Replacing interface residues in a nanobody against an LHH domain-containing protein

A tryptophan in one of the target's loops stands out at this site, with several nanobody side chains gathered around it. The target is an LHH domain-containing protein from Bacillota, possibly one domain of a longer chain. All structures and binding outcomes here are computed estimates, and none has been measured.

Target sequence: MPSKGNGGSGVKGAGKDVNTGSNSSKLVGREVNLDWLGDNYKAVELEGSVKVGGKEIDVSRRVYQRTDIQWDYKSMHSKAKGLSNRELAAKGRPPFVADKNGVETQIELHHLLQKEPGDMVEIFATTHDEYKKILHGLIKDGDSFRNSDTLDKQYNNLRKKYWKWRFNNLD

Starting nanobody: QVQLVESGGGLVQAGGSLRLSCAASGILFLITTMAWYRQDPGKQRALVARITFSGSTEYDDSVKGRFTISRDNAKNTVHLQMNSLKPEDTAVYYCNAELIISGREYWGQGTQVTVSS

Numbering is sequential along each chain, with no antibody scheme applied. The target's tryptophan is Trp36, contacted by the binder's framework residue Val2, by Ile27, Leu28 and Ile31 in CDR1, and by Leu99 and Tyr106 in CDR3. CDR3 also reaches the target's strands and a helix, while CDR2 lies against loop leucines. The starting design is the first lead.

Round 1 changes leucine 28 to isoleucine, isoleucine 100 to phenylalanine and glutamate 105 to aspartate. Leu28 rests on the target's Trp36, Ile100 meets its helical Tyr131 and Ile134, and Glu105 has no steady partner. The variant is predicted to bind less tightly than the current lead. Its pose is too uncertain to divide the blame, and it is dropped.

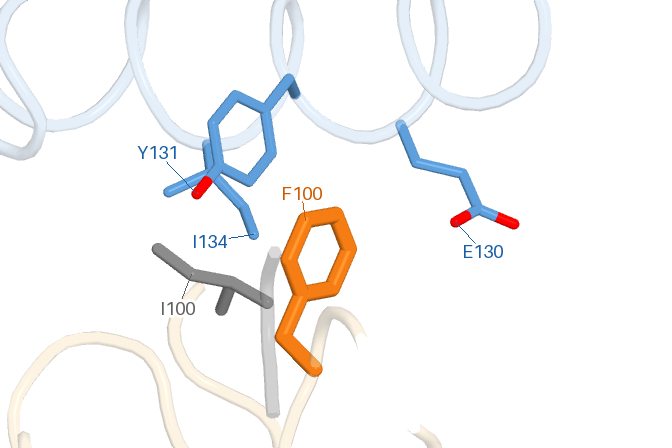
Isoleucine 100 to phenylalanine, with the old side chain gray, the new one orange and the target's Glu130, Tyr131 and Ile134 blue. Dashes in these pictures mark polar contacts in a single prediction; the discussion ignores those that don't recur across predictions.

Round 2 changes isoleucine 101 to proline. This CDR3 isoleucine lies against the target's strand residues Tyr41, Tyr64 and Val121. When proline is introduced, the modelled complex is far weaker, and the lead stands. No reliable pose emerges, but proline plausibly both constrains the loop and withdraws hydrophobic surface.

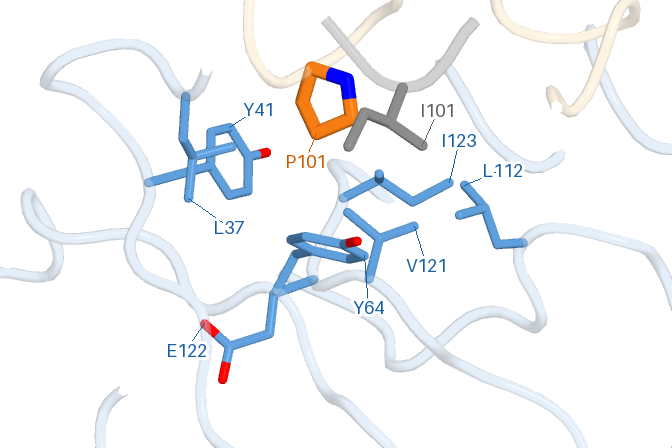
Isoleucine 101 to proline, near the target's Tyr41, Tyr64 and Val121.

Round 3 combines leucine 28 to isoleucine, glutamate 98 to asparagine and arginine 104 to glutamine. Leu28 contacts the target's Trp36, Glu98 has no lasting contact, and Arg104 covers the target's Gly38. Relative to the current lead, predicted affinity is lowered, so none is kept. The pose is unresolved. Ile28 also appears in round 1, but neither round isolates it.

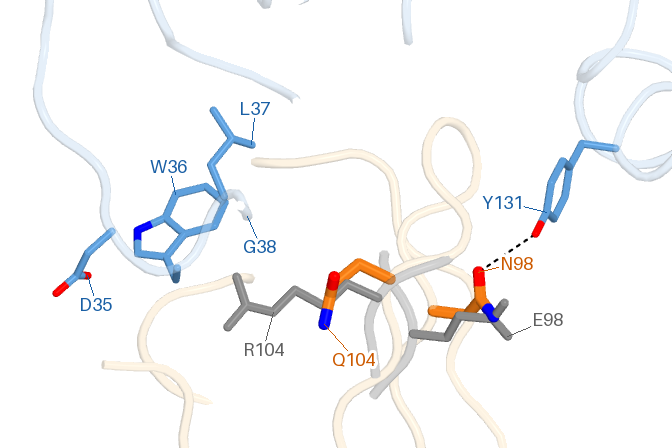
Arginine 104 to glutamine and glutamate 98 to asparagine, with the target's Trp36, Gly38 and Tyr131.

Round 4 changes leucine 30 to glutamine, isoleucine 100 to proline and isoleucine 101 to valine. Leu30 in CDR1 only grazes the target's Leu113, while the isoleucines contact its helix and strands. This variant may well bind far less tightly, by the prediction, and is discarded. It has no dependable pose, though shrinking adjacent hydrophobic contacts could be costly.

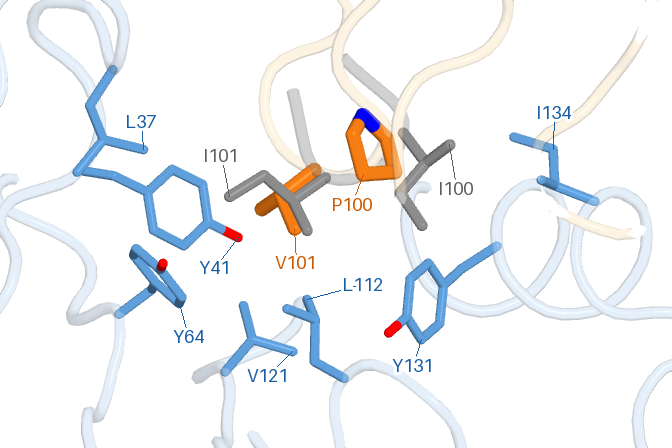
Isoleucine 101 to valine and isoleucine 100 to proline, laid onto the earlier pose by the target's Tyr41, Tyr64, Tyr131 and Ile134.

Round 5 changes isoleucine 101 to leucine, again at the contact with the target's Tyr41, Tyr64 and Val121. The variant is expected to bind far less tightly than the current lead, which stays. There is no trustworthy pose to inspect. Since the two side chains are hydrophobic isomers, shape seems to matter here.

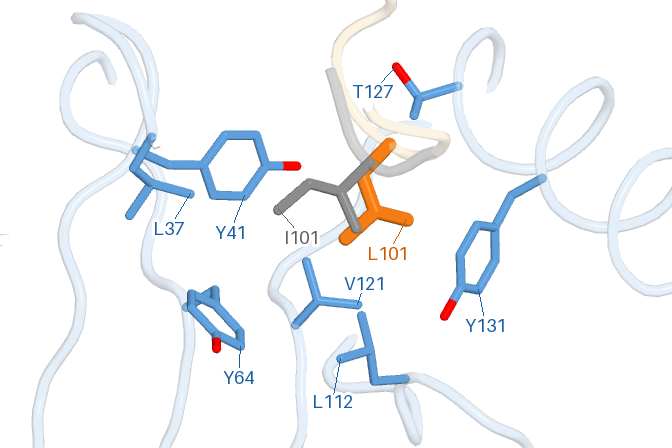
Isoleucine 101 to leucine, laid onto the earlier pose by the target's Tyr41, Tyr64 and Val121.

Round 6 combines phenylalanine 53 to leucine, serine 54 to lysine and isoleucine 100 to methionine. In CDR2, Phe53 touches the target's Leu113 and Leu138, and Ser54 also touches Leu138. Ile100 sits on the target's helix. With these introduced, the computed complex is far weaker, and the set is rejected. The variant cannot be placed with confidence, leaving the cause open.

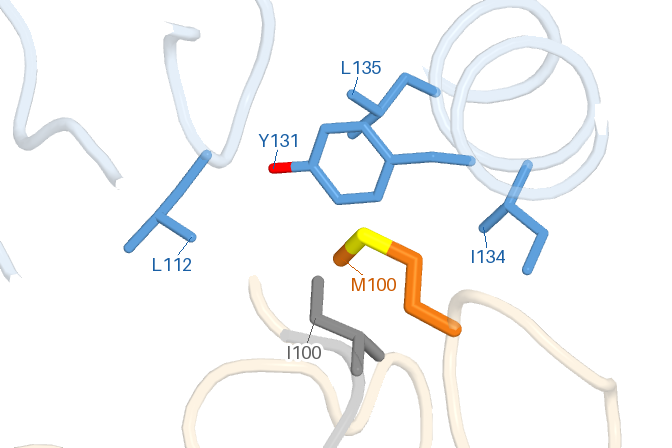
Isoleucine 100 to methionine, among the target's Leu112, Tyr131, Ile134 and Leu135.

Round 7 considers isoleucine 101 to phenylalanine, where the old side chain meets the target's Tyr41, Tyr64 and Val121. Predicted affinity is raised, and the variant becomes the current lead. Phe101 keeps those partners and adds the target's Leu37 and Leu112. A broad, flat ring probably fills this tyrosine-lined patch better than the aliphatic side chains do.

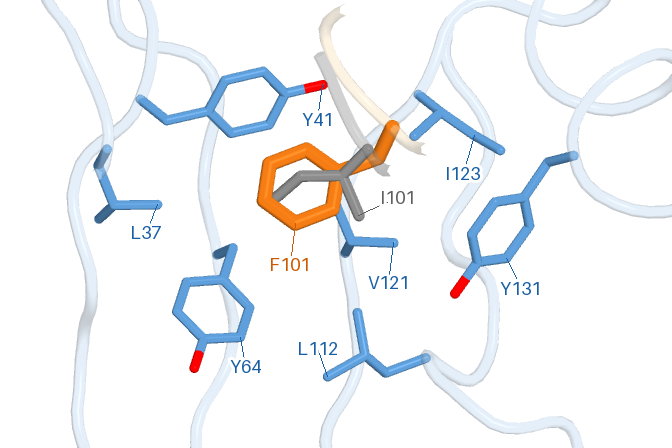
Isoleucine 101 to phenylalanine, among the target's Leu37, Tyr41, Tyr64, Leu112 and Val121.

Round 8 changes leucine 28 to aspartate, at a CDR1 contact with the target's Trp36. Taken alone, this variant may well bind as tightly as the current lead in the model, and it is not adopted. Asp28 still lies against the tryptophan, suggesting a position exposed enough to tolerate a charge.

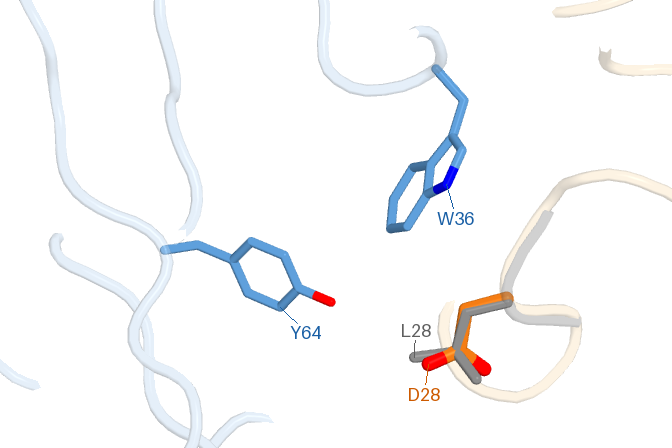
Leucine 28 to aspartate, with the old binder laid onto the new pose by the target's Trp36 and Tyr64.

Round 9 changes glycine 26 to methionine, threonine 52 to alanine and arginine 104 to threonine. Gly26 brushes the target's Trp36, Thr52 contacts its Ile134, and Arg104 its Gly38. The variant is predicted to bind far less tightly, so the lead is unchanged. With no settled pose, contacts cannot explain the loss.

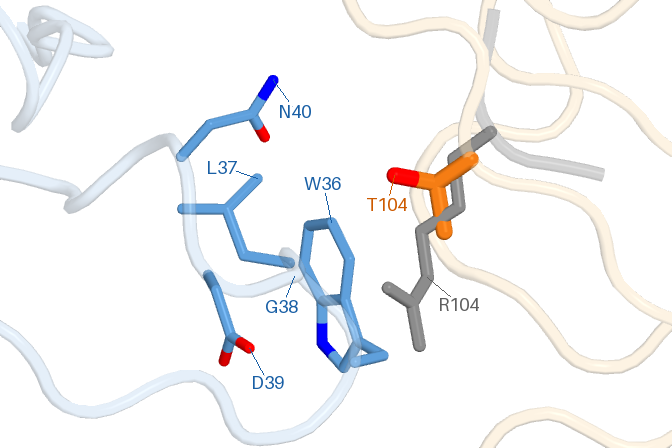
Arginine 104 to threonine, beside the target's loop from Trp36 to Asn40.

Round 10 combines serine 54 to aspartate, leucine 99 to asparagine and arginine 104 to aspartate. Ser54 hydrogen-bonds to the backbone of the target's Ile134 and touches its Leu138. Leu99 and Arg104 contact the target's Trp36 and Gly38, respectively. When these are introduced, the modelled complex is far weaker, and all are dropped. The pose is uncertain, but new charges and polar groups may suit these nonpolar contacts poorly.

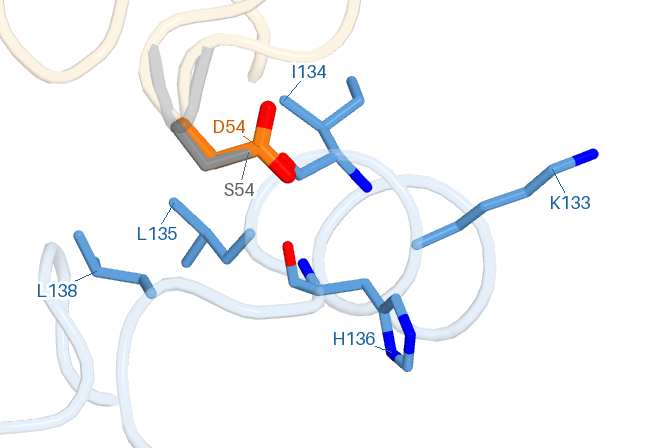
Serine 54 to aspartate, laid onto the earlier pose by the target's Ile134, His136 and Leu138.

Round 11 considers isoleucine 27 to leucine, leucine 28 to aspartate and phenylalanine 53 to leucine. The first two touch the target's Trp36, and Phe53 spans its Leu113, Leu135 and Leu138. Computed affinity is raised, and all three enter the current lead. Leu27 and Asp28 stay on the tryptophan, Leu53 retains only the target's Leu113, and the binder's Ser54 gains the target's Gly137. Asp28 alone made little difference, so the gain probably involves the other replacements, though the contacts do not show how.

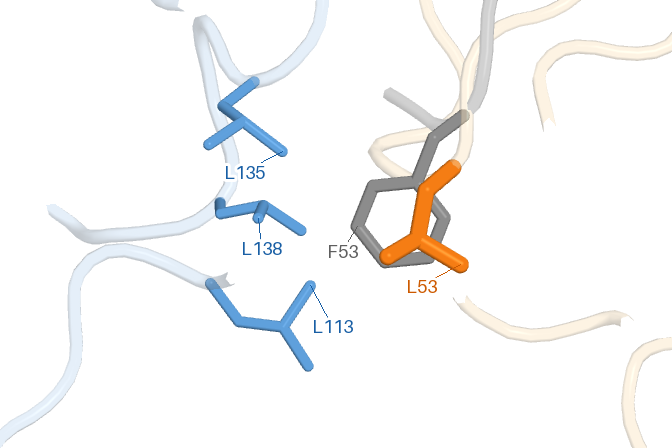
Phenylalanine 53 to leucine, near the target's Leu113, Leu135 and Leu138.

Round 12 changes isoleucine 100 to phenylalanine, at the contact with the target's Tyr131 and Ile134. Taken alone, this variant may well bind less tightly, as modelled, and is set aside. Phe100 keeps only Ile134. The binder's Leu99 gains the target's Leu37, but Phe101 loses Tyr131, and Ser54 loses Leu138 and a hydrogen bond to the target's His136 backbone. This ring appears to shift its neighbors without securing new partners of its own.

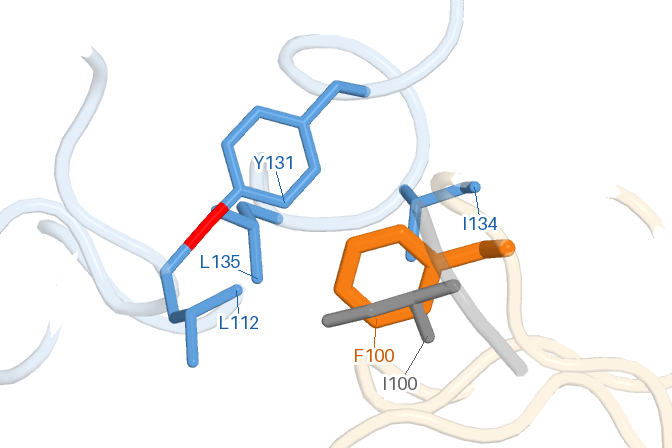
Isoleucine 100 to phenylalanine, among the target's Leu112, Tyr131, Ile134 and Leu135.

Round 13 changes serine 102 to tryptophan. This small CDR3 residue touches the target's Tyr41. The variant is predicted to bind far less tightly than the current lead and is not kept. Trp102 reaches the target's Trp36, Leu37, Tyr41, Tyr64 and Leu112, but the binder's Phe101 loses Leu37, Tyr41 and Tyr64. The rings seem to compete for one patch, so the new contacts come at the expense of a better fit.

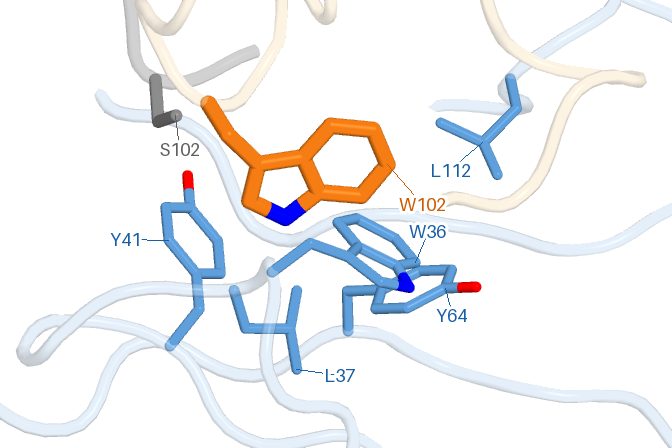
Serine 102 to tryptophan, among the target's Trp36, Leu37, Tyr41, Tyr64 and Leu112.

Round 14 combines threonine 52 to arginine, leucine 99 to isoleucine and phenylalanine 101 to methionine. Thr52 touches the target's Ile134, Leu99 its Trp36, and Phe101 its strand patch plus Leu37, Leu112 and Tyr131. With these introduced, the computed complex is weaker, and the lead holds. Arg52 only skims the target's His136 and Gly137, Ile99 stays on Trp36, and Met101 keeps just Tyr41, Tyr64 and Val121. The binder's Asp28 and Ser102 gain hydrogen bonds to the target's Tyr64 and Leu37 backbone, respectively, while Ser54 loses its bond. Losing the ring may contribute, but is not isolated.

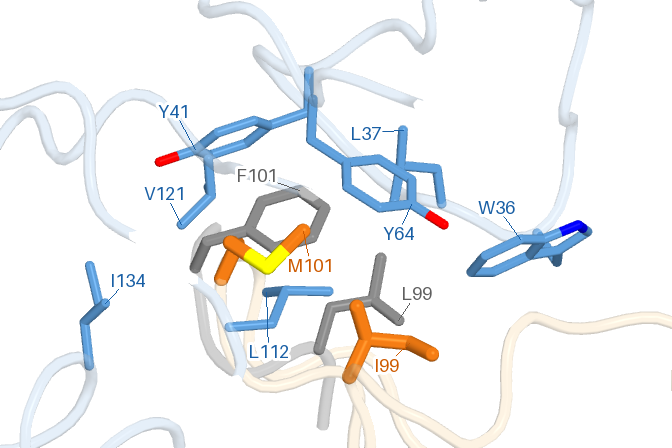
Phenylalanine 101 to methionine and leucine 99 to isoleucine, with the target's Trp36, Tyr41, Tyr64 and Val121.

Round 15 considers serine 54 to tryptophan. Ser54 hydrogen-bonds to the target's His136 backbone and touches its Gly137 and Leu138. Predicted affinity is lowered, so serine stays. Trp54 contacts the target's Leu113, Leu138, Ile139 and Lys140 and bonds to the Leu138 backbone, while the binder's Glu98 forms a salt bridge with the target's Lys133. However, the binder's Ile100 leaves Tyr131 and Ile134 for Gly137 and Leu138, and Phe101 loses Tyr131. Bulk in CDR2 probably draws CDR3 off the target's helix.

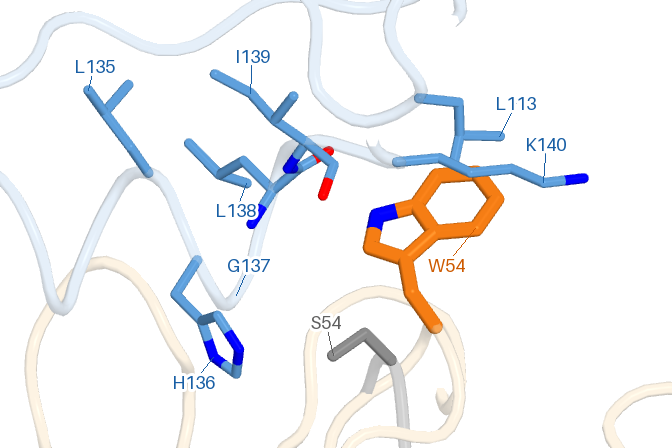
Serine 54 to tryptophan, beside the target's Leu113 and its stretch from Leu135 to Lys140.

Round 16 changes isoleucine 100 to tryptophan, where the old side chain touches the target's Tyr131 and Ile134. Taken alone, this variant may well bind more tightly, by the prediction, and it becomes the current lead. Trp100 keeps both partners, adds the target's Leu112, Val121 and Leu135, and hydrogen-bonds to the Leu112 backbone. The binder's Leu99 gains the target's Leu37, while Leu53 leaves Leu113 and Phe101 stops packing against Tyr131. Indole offers longer reach and a hydrogen-bond donor, which may explain why it is favored where phenylalanine is not.

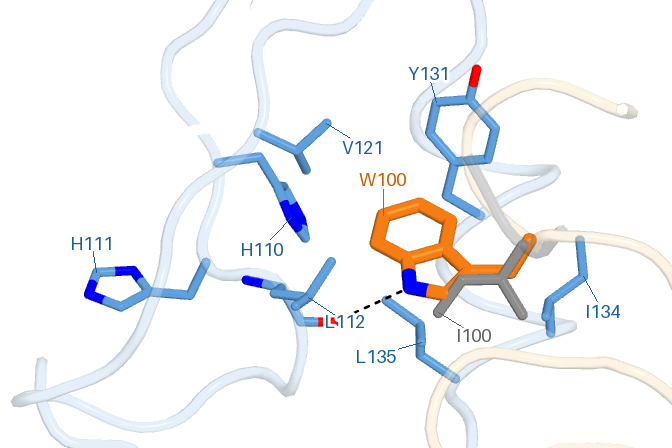
Isoleucine 100 to tryptophan, among the target's Leu112, Val121, Tyr131, Ile134 and Leu135.

That variant is the best overall, carrying Leu27, Asp28, Leu53, Trp100 and Phe101. Its interface is modelled with confidence, and it is predicted to bind far more tightly than the starting design.

Final nanobody: QVQLVESGGGLVQAGGSLRLSCAASGLDFLITTMAWYRQDPGKQRALVARITLSGSTEYDDSVKGRFTISRDNAKNTVHLQMNSLKPEDTAVYYCNAELWFSGREYWGQGTQVTVSS

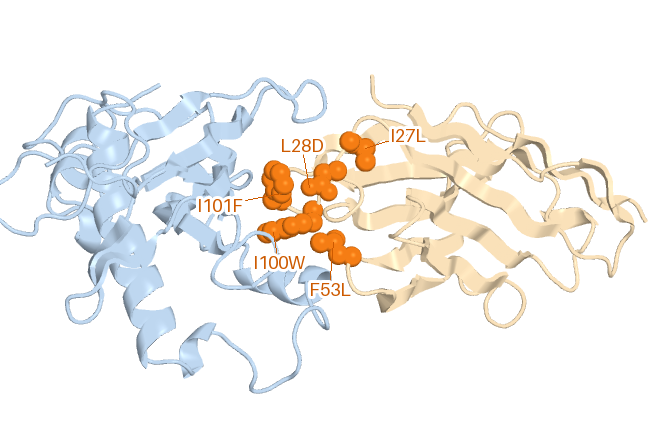
The whole final complex, with the target pale blue, the binder pale orange and side chains that differ from the start as orange spheres.

For this target, the predictions favor adjacent aromatic residues in CDR3, each with its own space. Tryptophan at binder position 100 links the target's helix to its Leu112 backbone, and phenylalanine at 101 covers its Leu37, Tyr41, Tyr64, Leu112 and Val121. Around the target's Trp36, the favored design keeps Val2, Leu27, Ile31, Leu99 and Tyr106, the last also bonding to the backbone, while position 28 tolerates aspartate. Leu53 rests on the target's Leu138. Serine suits position 54, where it bonds to the target's backbone, and position 102, where it leaves room for Phe101. Arg104 is prudent to keep, although it was only replaced in combinations.

The predictions disfavor proline or leucine at 101, phenylalanine at 100, and tryptophan at 54 or 102. Added bulk appears to pay only when it leaves the core CDR3 contacts in place.